Client: How does a small binder grip a site that mixes greasy side chains with acids and bases? My target is a MAGE domain-containing protein from placental mammals.

Target: MSHSQKRQHSKNKQGLVDTEVPAAGTSEVSDPGACSSTALAAASTSTPGEGSRYKEEEVPSTSRKSPESEALLGDTLDKKVVDLVQFLSVKYITKKPITKAEMLKMAGKEYEDQFPVIFKKACECLEVVFGIDVKKVDPASHSYVLTKTLDLTYDGILSDDQGIPKTGFLILILGVIFIEGNRVPEEKLWEVLNMIGVYSGTKDFLYGEPRKFITKDLVQEGYLDYQQVPNSDPPCYEFLWGPRAYAETSKMKVLKFFAKVNGVDASAFPPWYEEALRDEEERARARIAATGGTTA

Starting minibinder, 75 residues: SSKKKLILILFQFMYKLPTTELLLMMAKKEKDERGGKDPELDAVIRKYERIIRELEREIAETEREIAEVEAAEAQ

Predicted complex (target, then binder):
């Protein structure tokens, strides 16, 4: 019997998530800058409320907030999220570590109270869209490193062609193949991707040329197998996970990734969770056999 | 098979939503850098805002349909 230590290893991913960004209550975005939406608020506040305010001075200034003011504050924070995503992307491409101090300097020290929210959102974007994990490596100096999600070794930064990491898109494609039953006809894959606006005949800012990426690059890299459907006439083709996908990741890892994005546990998808568990057992047995394990 | 299709749709939309949100944020930032007057970028921004609203609605609907299927199976 083997304790399947690789499954215990997989749970170490909790370091990705739980302690890097404080809960919303500690980030305290309590004072939306009085400067935001001043033009919008000025038209509404110049006259009627003035007489009653000095009687209600203990009333929180939150009564001044309007949906437009909150939307403009959110837009301001969103711009900082973009700035941080772009900064971290450059650090990833140049393979440089990052400190919290560097990120605060880039964002502006006036945003220190909002930084946990900005950082959390930026990390979520990197993880889902680009397939980049932000891992804390030194609590004392608040140092971080950027690694590829799910231990994948490919990020799609191959050429002079915009250098945007495509590991997130790779993970999506692997997930679609898994959910469809571990093989998917090419026509069906495009049907699914078309639902989210990814088309084979177009050039996309984030994904470049999706058809080339899927049918050429990922196949050449060993992540996908592209083969004729057995006994098809006329010939039609299908995608499966390639040997590199099976070597670097697993059904359970991919399922857990999407469960995390959906805010649930992987067990919320019972037929696929059960298949992923069986796959983990098979992998554990194969690993024991390959090492010549003589003890059960 | 209808539950498999719903889950697949949910995975796609849950990926597409944050991707489109990032594209919207980038377009808004680029517009600000250009001084705020670019009809082509304005059209792109409106397109992404529309897509996001549609995705949020579709995600919520898909989640409800999955819950209904699961409730019927558990009876």
């Amino acid at each position: 019997m083997s304790h399947s230590q690789k499954r215990q290893h997989s749970k170490n991913k909790q370091g990705l998530v739980d302690t890097e960004v404080p809960a919303a209550g500690t980030s305290e975005v309590s004072d939306p800058g009085a400067c935001s939406s001043t033009a919008l608020a000025a038209a509404s506040t110049s006259t009627p409320g003035e007489g009653s305010r000095y009687k209600e001075e203990e009333v929180p200034s939150t009564s001044r907030k309007s949906p437009e003011s909150e939307a403009l504050l959110g837009d301001t924070l969103d711009k900082k999220v973009v700035d941080l995503v772009q900064f971290l992307s450059v650090k990833y491409i140049t393979k440089k570590p990052i400190t919290k101090a560097e990120m605060l300097k880039m964002a502006g020290k006036e945003y220190e109270d909002q930084f946990p929210v900005i950082f959390k959102k930026a990390c979520e974007c990197l993880e889902v869209v680009f397939g980049i994990d932000v891992k804390k490596v030194d609590p004392a100096s608040h140092s971080y490193v950027l690694t590829k999600t799910l231990d994948l070794t490919y990020d799609g930064i191959l050429s002079d062609d915009q250098g945007i990491p495509k590991t997130g898109f790779l993970i999506l494609i692997l997930g679609v193949i898994f959910i469809e039953g571990n093989r998917v006809p090419e026509e069906k894959l495009w049907e699914v991707l078309n639902m989210i606006g990814v088309y084979s005949g177009t050039k996309d800012f984030l994904y470049g040329e999706p058809r080339k990426f899927i049918t050429k690059d990922l196949v050449q890299e060993g992540y996908l197998d592209y083969q004729q459907v057995p006994n098809s006439d006329p010939p039609c083709y299908e995608f499966l996970w390639g040997p590199r996908a099976y070597a670097e990741t697993s059904k359970m890892k991919v399922l857990k990734f999407f469960a995390k994005v959906n805010g649930v546990d992987a067990s919320a998808f019972p037929p696929w969770y059960e298949e992923a568990l069986r796959d983990e057992e098979e992998r554990a047995r194969a690993r024991i056999a390959a090492t010549g394990g003589t003890t059960a | 098979s209808s539950k498999k299709k719903l889950i697949l749709i949910l995975f796609q939309f849950m990926y597409k939503l944050p991707t489109t949100e990032l594209l919207l944020m980038m377009a808004k930032k680029e517009k600000d850098e250009r001084g705020g007057k670019d009809p082509e970028l304005d059209a792109v921004i409106r397109k992404y805002e529309r897509i996001i609203r549609e995705l949020e609605r579709e995600i919520a609907e898909t989640e409800r349909e999955i819950a209904e299927v699961e409730a019927a199976e558990a009876q």

Consultant: It has to cover the nonpolar surface without burying unpartnered charges. All structures and binding outcomes here are computed, not measured.

Client: If you tried p.Lys4Gln + p.Leu8Arg + p.Phe11His + p.Gln12Arg as a first trial, what would you anticipate?

Consultant: A large decline in predicted binding. In the binder's first helix, Lys4, Leu8 and Phe11 all touch target Ile179, while Gln12 meets target Val192 and Ile196. The variant cannot be placed reliably. Polar groups probably suit this greasy patch poorly, though no single swap can be blamed.

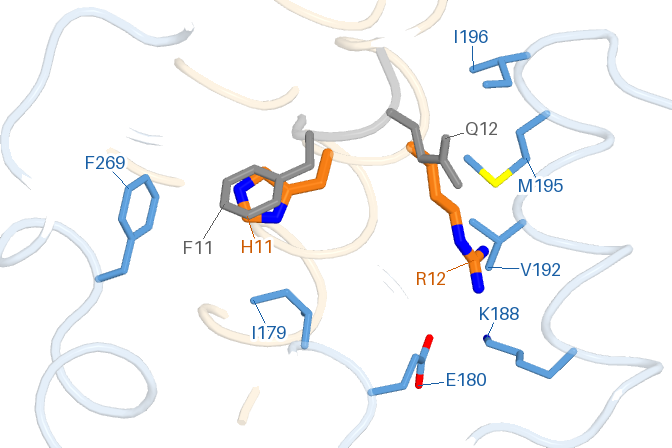
Swaps p.Phe11His + p.Gln12Arg on the earlier pose near target Ile179, Val192 and Phe269, with old side chains gray, new ones orange and target residues blue. Throughout, dashed lines are the polar contacts of just the one model drawn; the discussion ignores those that don't recur across predictions.

Client: So if I introduce p.Lys47Arg, does predicted binding go down?

Consultant: Yes, steeply, and the pose becomes uncertain. Binder Lys47, in the second helix, has no stable target contact and the swap keeps its charge, so the contacts offer no explanation.

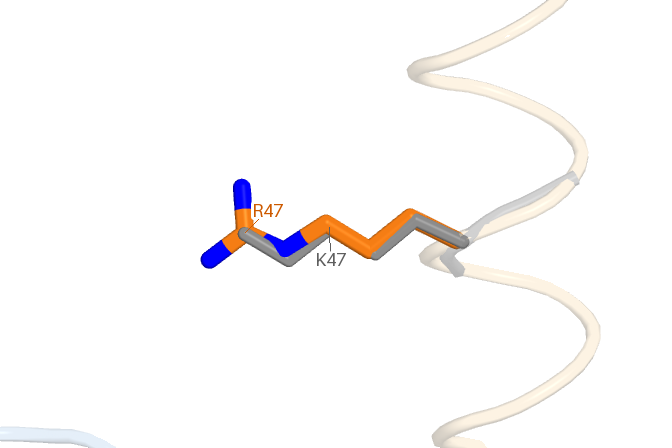
Swap p.Lys47Arg on the earlier pose, with no target residue close enough to draw.

Client: Would p.Leu8Phe + p.Thr19Ile be worth keeping?

Consultant: No, predicted binding falls sharply. Binder Leu8 fits against target Val176, Ile179 and Glu180, while Thr19 only grazes target Val129, Leu206 and Tyr207. No dependable pose emerges. A rigid ring may crowd the leucine's space, but either swap could be responsible.

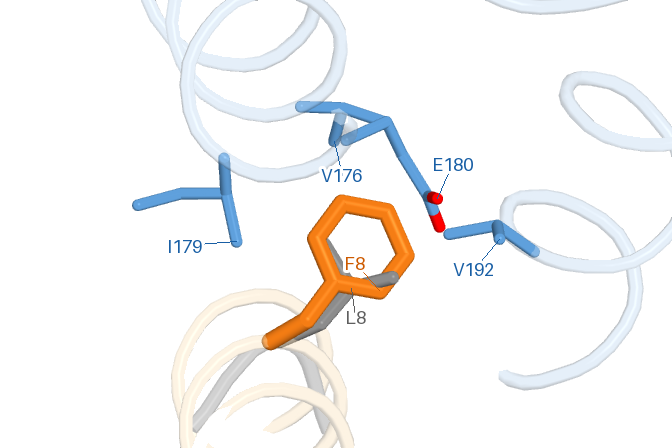
Swap p.Leu8Phe on the earlier pose, beside target Val176, Ile179 and Glu180.

Client: What would you anticipate from p.Tyr15His + p.Arg34Ala?

Consultant: A predicted improvement, making this the incumbent, our best so far. Binder His15 retains the tyrosine's contact with target Leu172 and hydrogen bond to target Tyr207, but gives up target Gly168 and Phe169. Binder position 34 has no lasting contact either way. The pose shifts, and binder Gln12 gains a hydrogen bond to the backbone of target Val192. The smaller ring may let the helix settle, though the swaps share the credit.

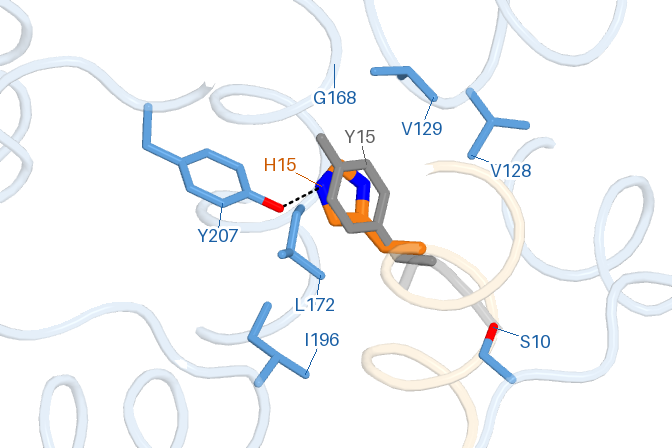
Swap p.Tyr15His near target Leu172 and Tyr207, with the old binder laid onto the new pose.

Client: If I introduce p.Pro18His, is binding expected to go down?

Consultant: Yes, it drops a long way. Binder Pro18 rests on target Val128 from the first helix, and with histidine there the binder finds no convincing placement. That contact alone doesn't say why.

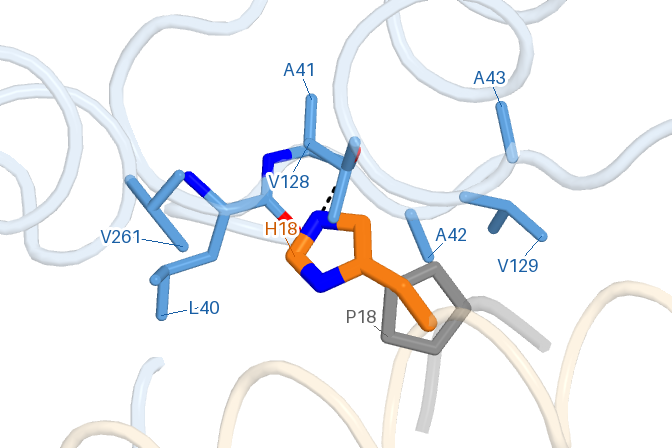
Swap p.Pro18His, with target Val128, Val129 and Val261.

Client: Would p.Ile9Ser + p.Lys16Thr be worth adopting?

Consultant: No, modelled binding is far weaker. Binder Ile9 leans on target Met195, while Lys16 lies against target Ile196 and hydrogen-bonds to its backbone. The variant's position is unresolved. Shorter, polar side chains plausibly leave that surface uncovered, and threonine may not reach the backbone.

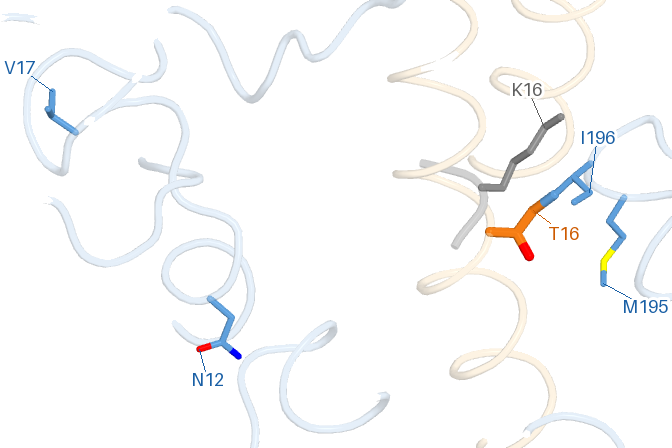
Swap p.Lys16Thr near target Met195 and Ile196.

Client: What outcome would you expect from p.Phe11Met + p.Leu17Ala?

Consultant: A large predicted decline, with no trustworthy pose. Binder Phe11 nestles among target Ile179, Phe258 and Phe269, where flexible methionine may be a poor substitute for a flat ring. Binder Leu17 has no steady partner on the target, but its loss could matter too.

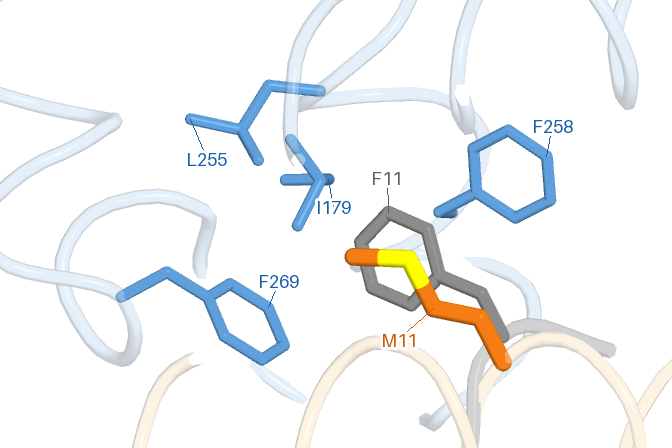
Swap p.Phe11Met on the earlier pose, among target Ile179, Phe258 and Phe269.

Client: If I introduce p.Ile9Met + p.Glu40Asp + p.Lys47Arg + p.Glu49Lys, does predicted binding go down?

Consultant: No, it goes up, and all four join the incumbent. Binder Met9 keeps the contact with target Met195. In the second helix, positions 40 and 49 stay off the target, while Arg47 loses the salt bridge to target Asp18 that Lys47 makes in the preceding incumbent. The pose moves, bringing binder Phe11 against target Gly175. The cause isn't isolated, but p.Lys47Arg, damaging alone earlier, is tolerated in this company.

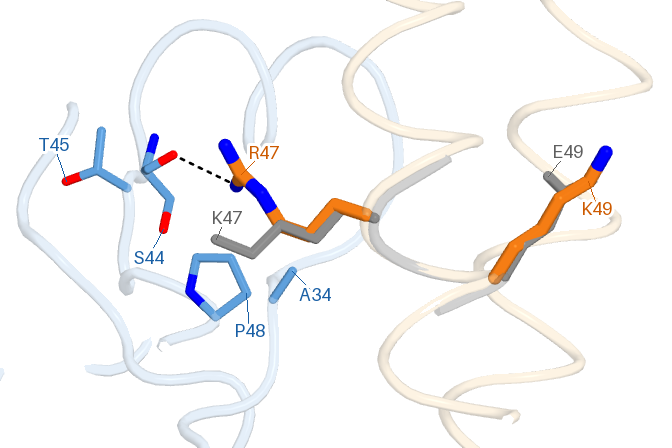
Swaps p.Lys47Arg + p.Glu49Lys near target Ala34, Ser44, Thr45 and Pro48, with the old binder laid onto the new pose.

Client: Would p.Leu22Val + p.Lys29Arg + p.Asp32Pro + p.Arg47Gln be worth keeping?

Consultant: No, predicted binding declines. Binder Val22 retains target Cys125 and Phe130 and adds Ile164. Binder Arg29 keeps the salt bridge to target Asp83 but loses contact with Lys79 and Val82 and a hydrogen bond to Gln86. Binder Pro32 forfeits the salt bridge to target Lys79 and may disturb the helix, while position 47 stays unengaged. The shifted pose gains and loses contacts elsewhere, but the thinner polar network is a plausible cost.

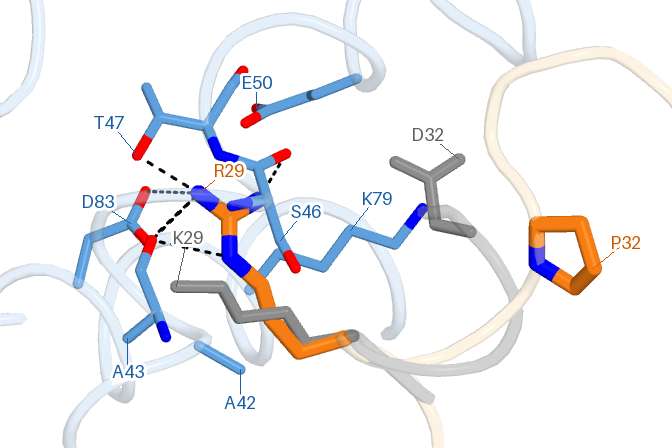
Swaps p.Lys29Arg + p.Asp32Pro near target Lys79 and Asp83, with the old binder laid onto the new pose.

Client: What would you anticipate if you tried p.Lys4Arg + p.Glu21Leu?

Consultant: A steep computed decline, leaving the pose in doubt. Binder Lys4 lies along target Ile179 and Trp272 and pairs with Glu180. Arginine's broad tip may fit less well despite its matching charge. Binder Glu21 has no regular contact here, but its swap cannot be excluded.

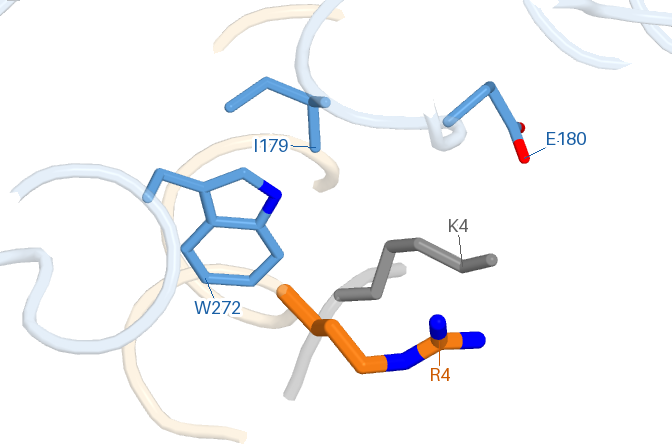
Swap p.Lys4Arg on the earlier pose, beside target Ile179, Glu180 and Trp272.

Client: If I introduce p.Pro18His on this incumbent, does predicted binding go down?

Consultant: No, it goes up, and the swap is carried forward. Binder His18 touches target Val128, as proline does. In the adjusted pose, binder Phe13 gains target Met195, Thr19 gains Val129 and Leu23 gains Phe205, while Phe11 leaves Gly175. Removing proline may relax the helix, but the same swap fares badly on the earlier incumbent, so any benefit seems to depend on the surrounding sequence.

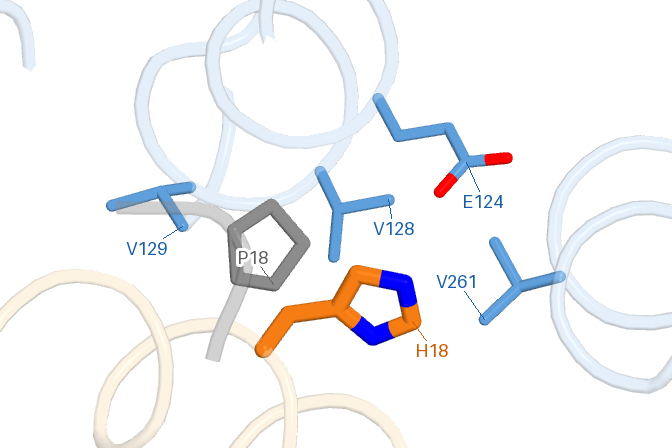
Swap p.Pro18His, with target Glu124, Val128, Val129 and Val261.

Client: Would p.Glu54Thr be worth adopting?

Consultant: Not especially; predicted binding barely changes, so the incumbent stays. In the binder's second helix, threonine loses the glutamate's contact with target Leu16. The pose shifts, and binder Glu65 loses its salt bridge to target Arg7. Both contacts appear dispensable.

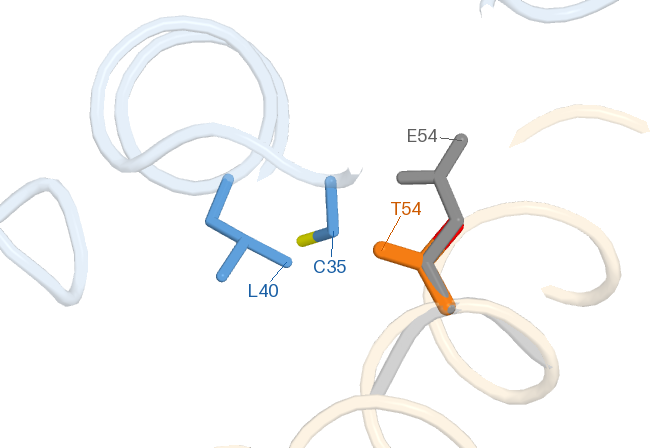
Swap p.Glu54Thr with target Cys35 and Leu40, the old binder laid onto the new pose.

Client: What would you expect from p.Phe11Tyr?

Consultant: A large decline in modelled binding, without a credible pose. The swap adds only a hydroxyl to the binder ring held by target Ile179, Phe258 and Phe269. That pocket probably lacks room or a partner for it. Together with the histidine and methionine variants, this suggests a need for both shape and nonpolar character.

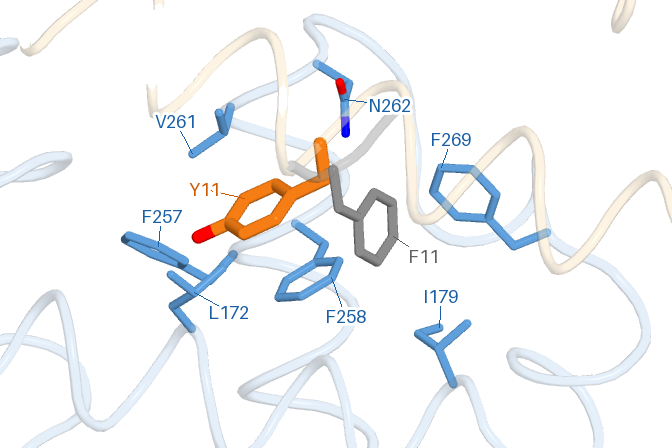
Swap p.Phe11Tyr among target Ile179, Phe258, Asn262 and Phe269.

Client: If I introduce p.Met9Arg + p.Asp32Glu + p.Arg47Gln + p.Glu70Arg, does predicted binding go down?

Consultant: Yes, heavily. Binder Arg9 loses methionine's contacts with target Arg7, Lys13 and Met195, perhaps repelled by the two basic residues. Binder Glu32 preserves the salt bridge to target Lys79. Binder Gln47 only brushes target Glu20, which arginine rests against, and Arg70 gains a hydrogen bond to the backbone of target Ala268. As the pose moves, binder Leu23 leaves target Phe205 and binder Glu65 leaves target Arg7. Position 9 is a reasonable suspect, though unproven.

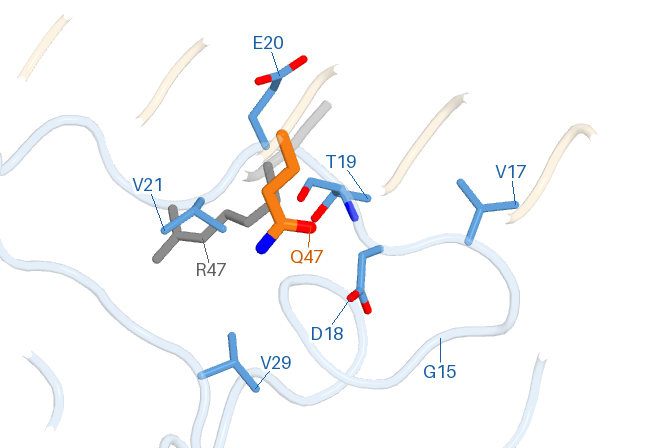
Swap p.Arg47Gln near target Thr19, Glu20 and Val21.

Client: Which design comes out best overall?

Consultant: The incumbent carrying p.Ile9Met + p.Tyr15His + p.Pro18His + p.Arg34Ala + p.Glu40Asp + p.Lys47Arg + p.Glu49Lys. Its interface is modelled with confidence, and its predicted binding is far better than the start's.

Final sequence: SSKKKLILMLFQFMHKLHTTELLLMMAKKEKDEAGGKDPDLDAVIRRYKRIIRELEREIAETEREIAEVEAAEAQ

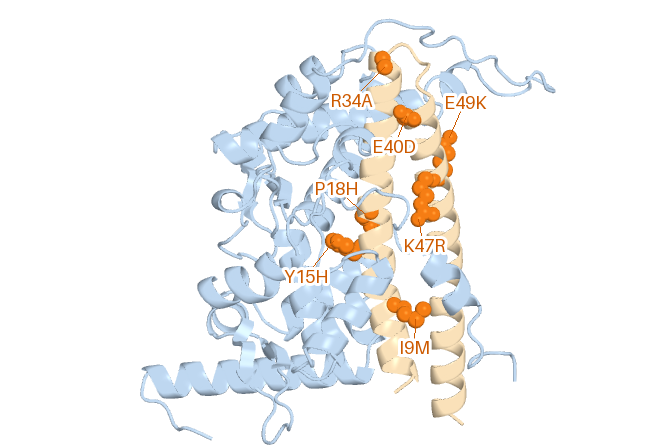
The whole final complex, with the target pale blue, the binder pale orange and side chains that differ from the start as orange spheres.

Client: What does this target want from a binder?

Consultant: The predictions favor a long first helix with closely fitted nonpolar side chains. The clearest case is binder Phe11 against target Ile179, Phe258 and Phe269. Grouped swaps also support leucine at binder position 8 and isoleucine or methionine at 9, facing target Met195.

Around that core, they favor binder side chains that combine packing with polar bonds: Lys4 to target Glu180, Gln12 and Lys16 to the backbone of target Val192 and Ile196, and His15 to target Tyr207. Farther along, binder Lys29 and Asp32 complement target Asp83 and Lys79.

They argue against added polarity at binder positions 9 and 11, and probably against a ring at 8 or proline at 32. His18 and Arg47 appear in both better and worse designs, so each needs judging within the whole sequence.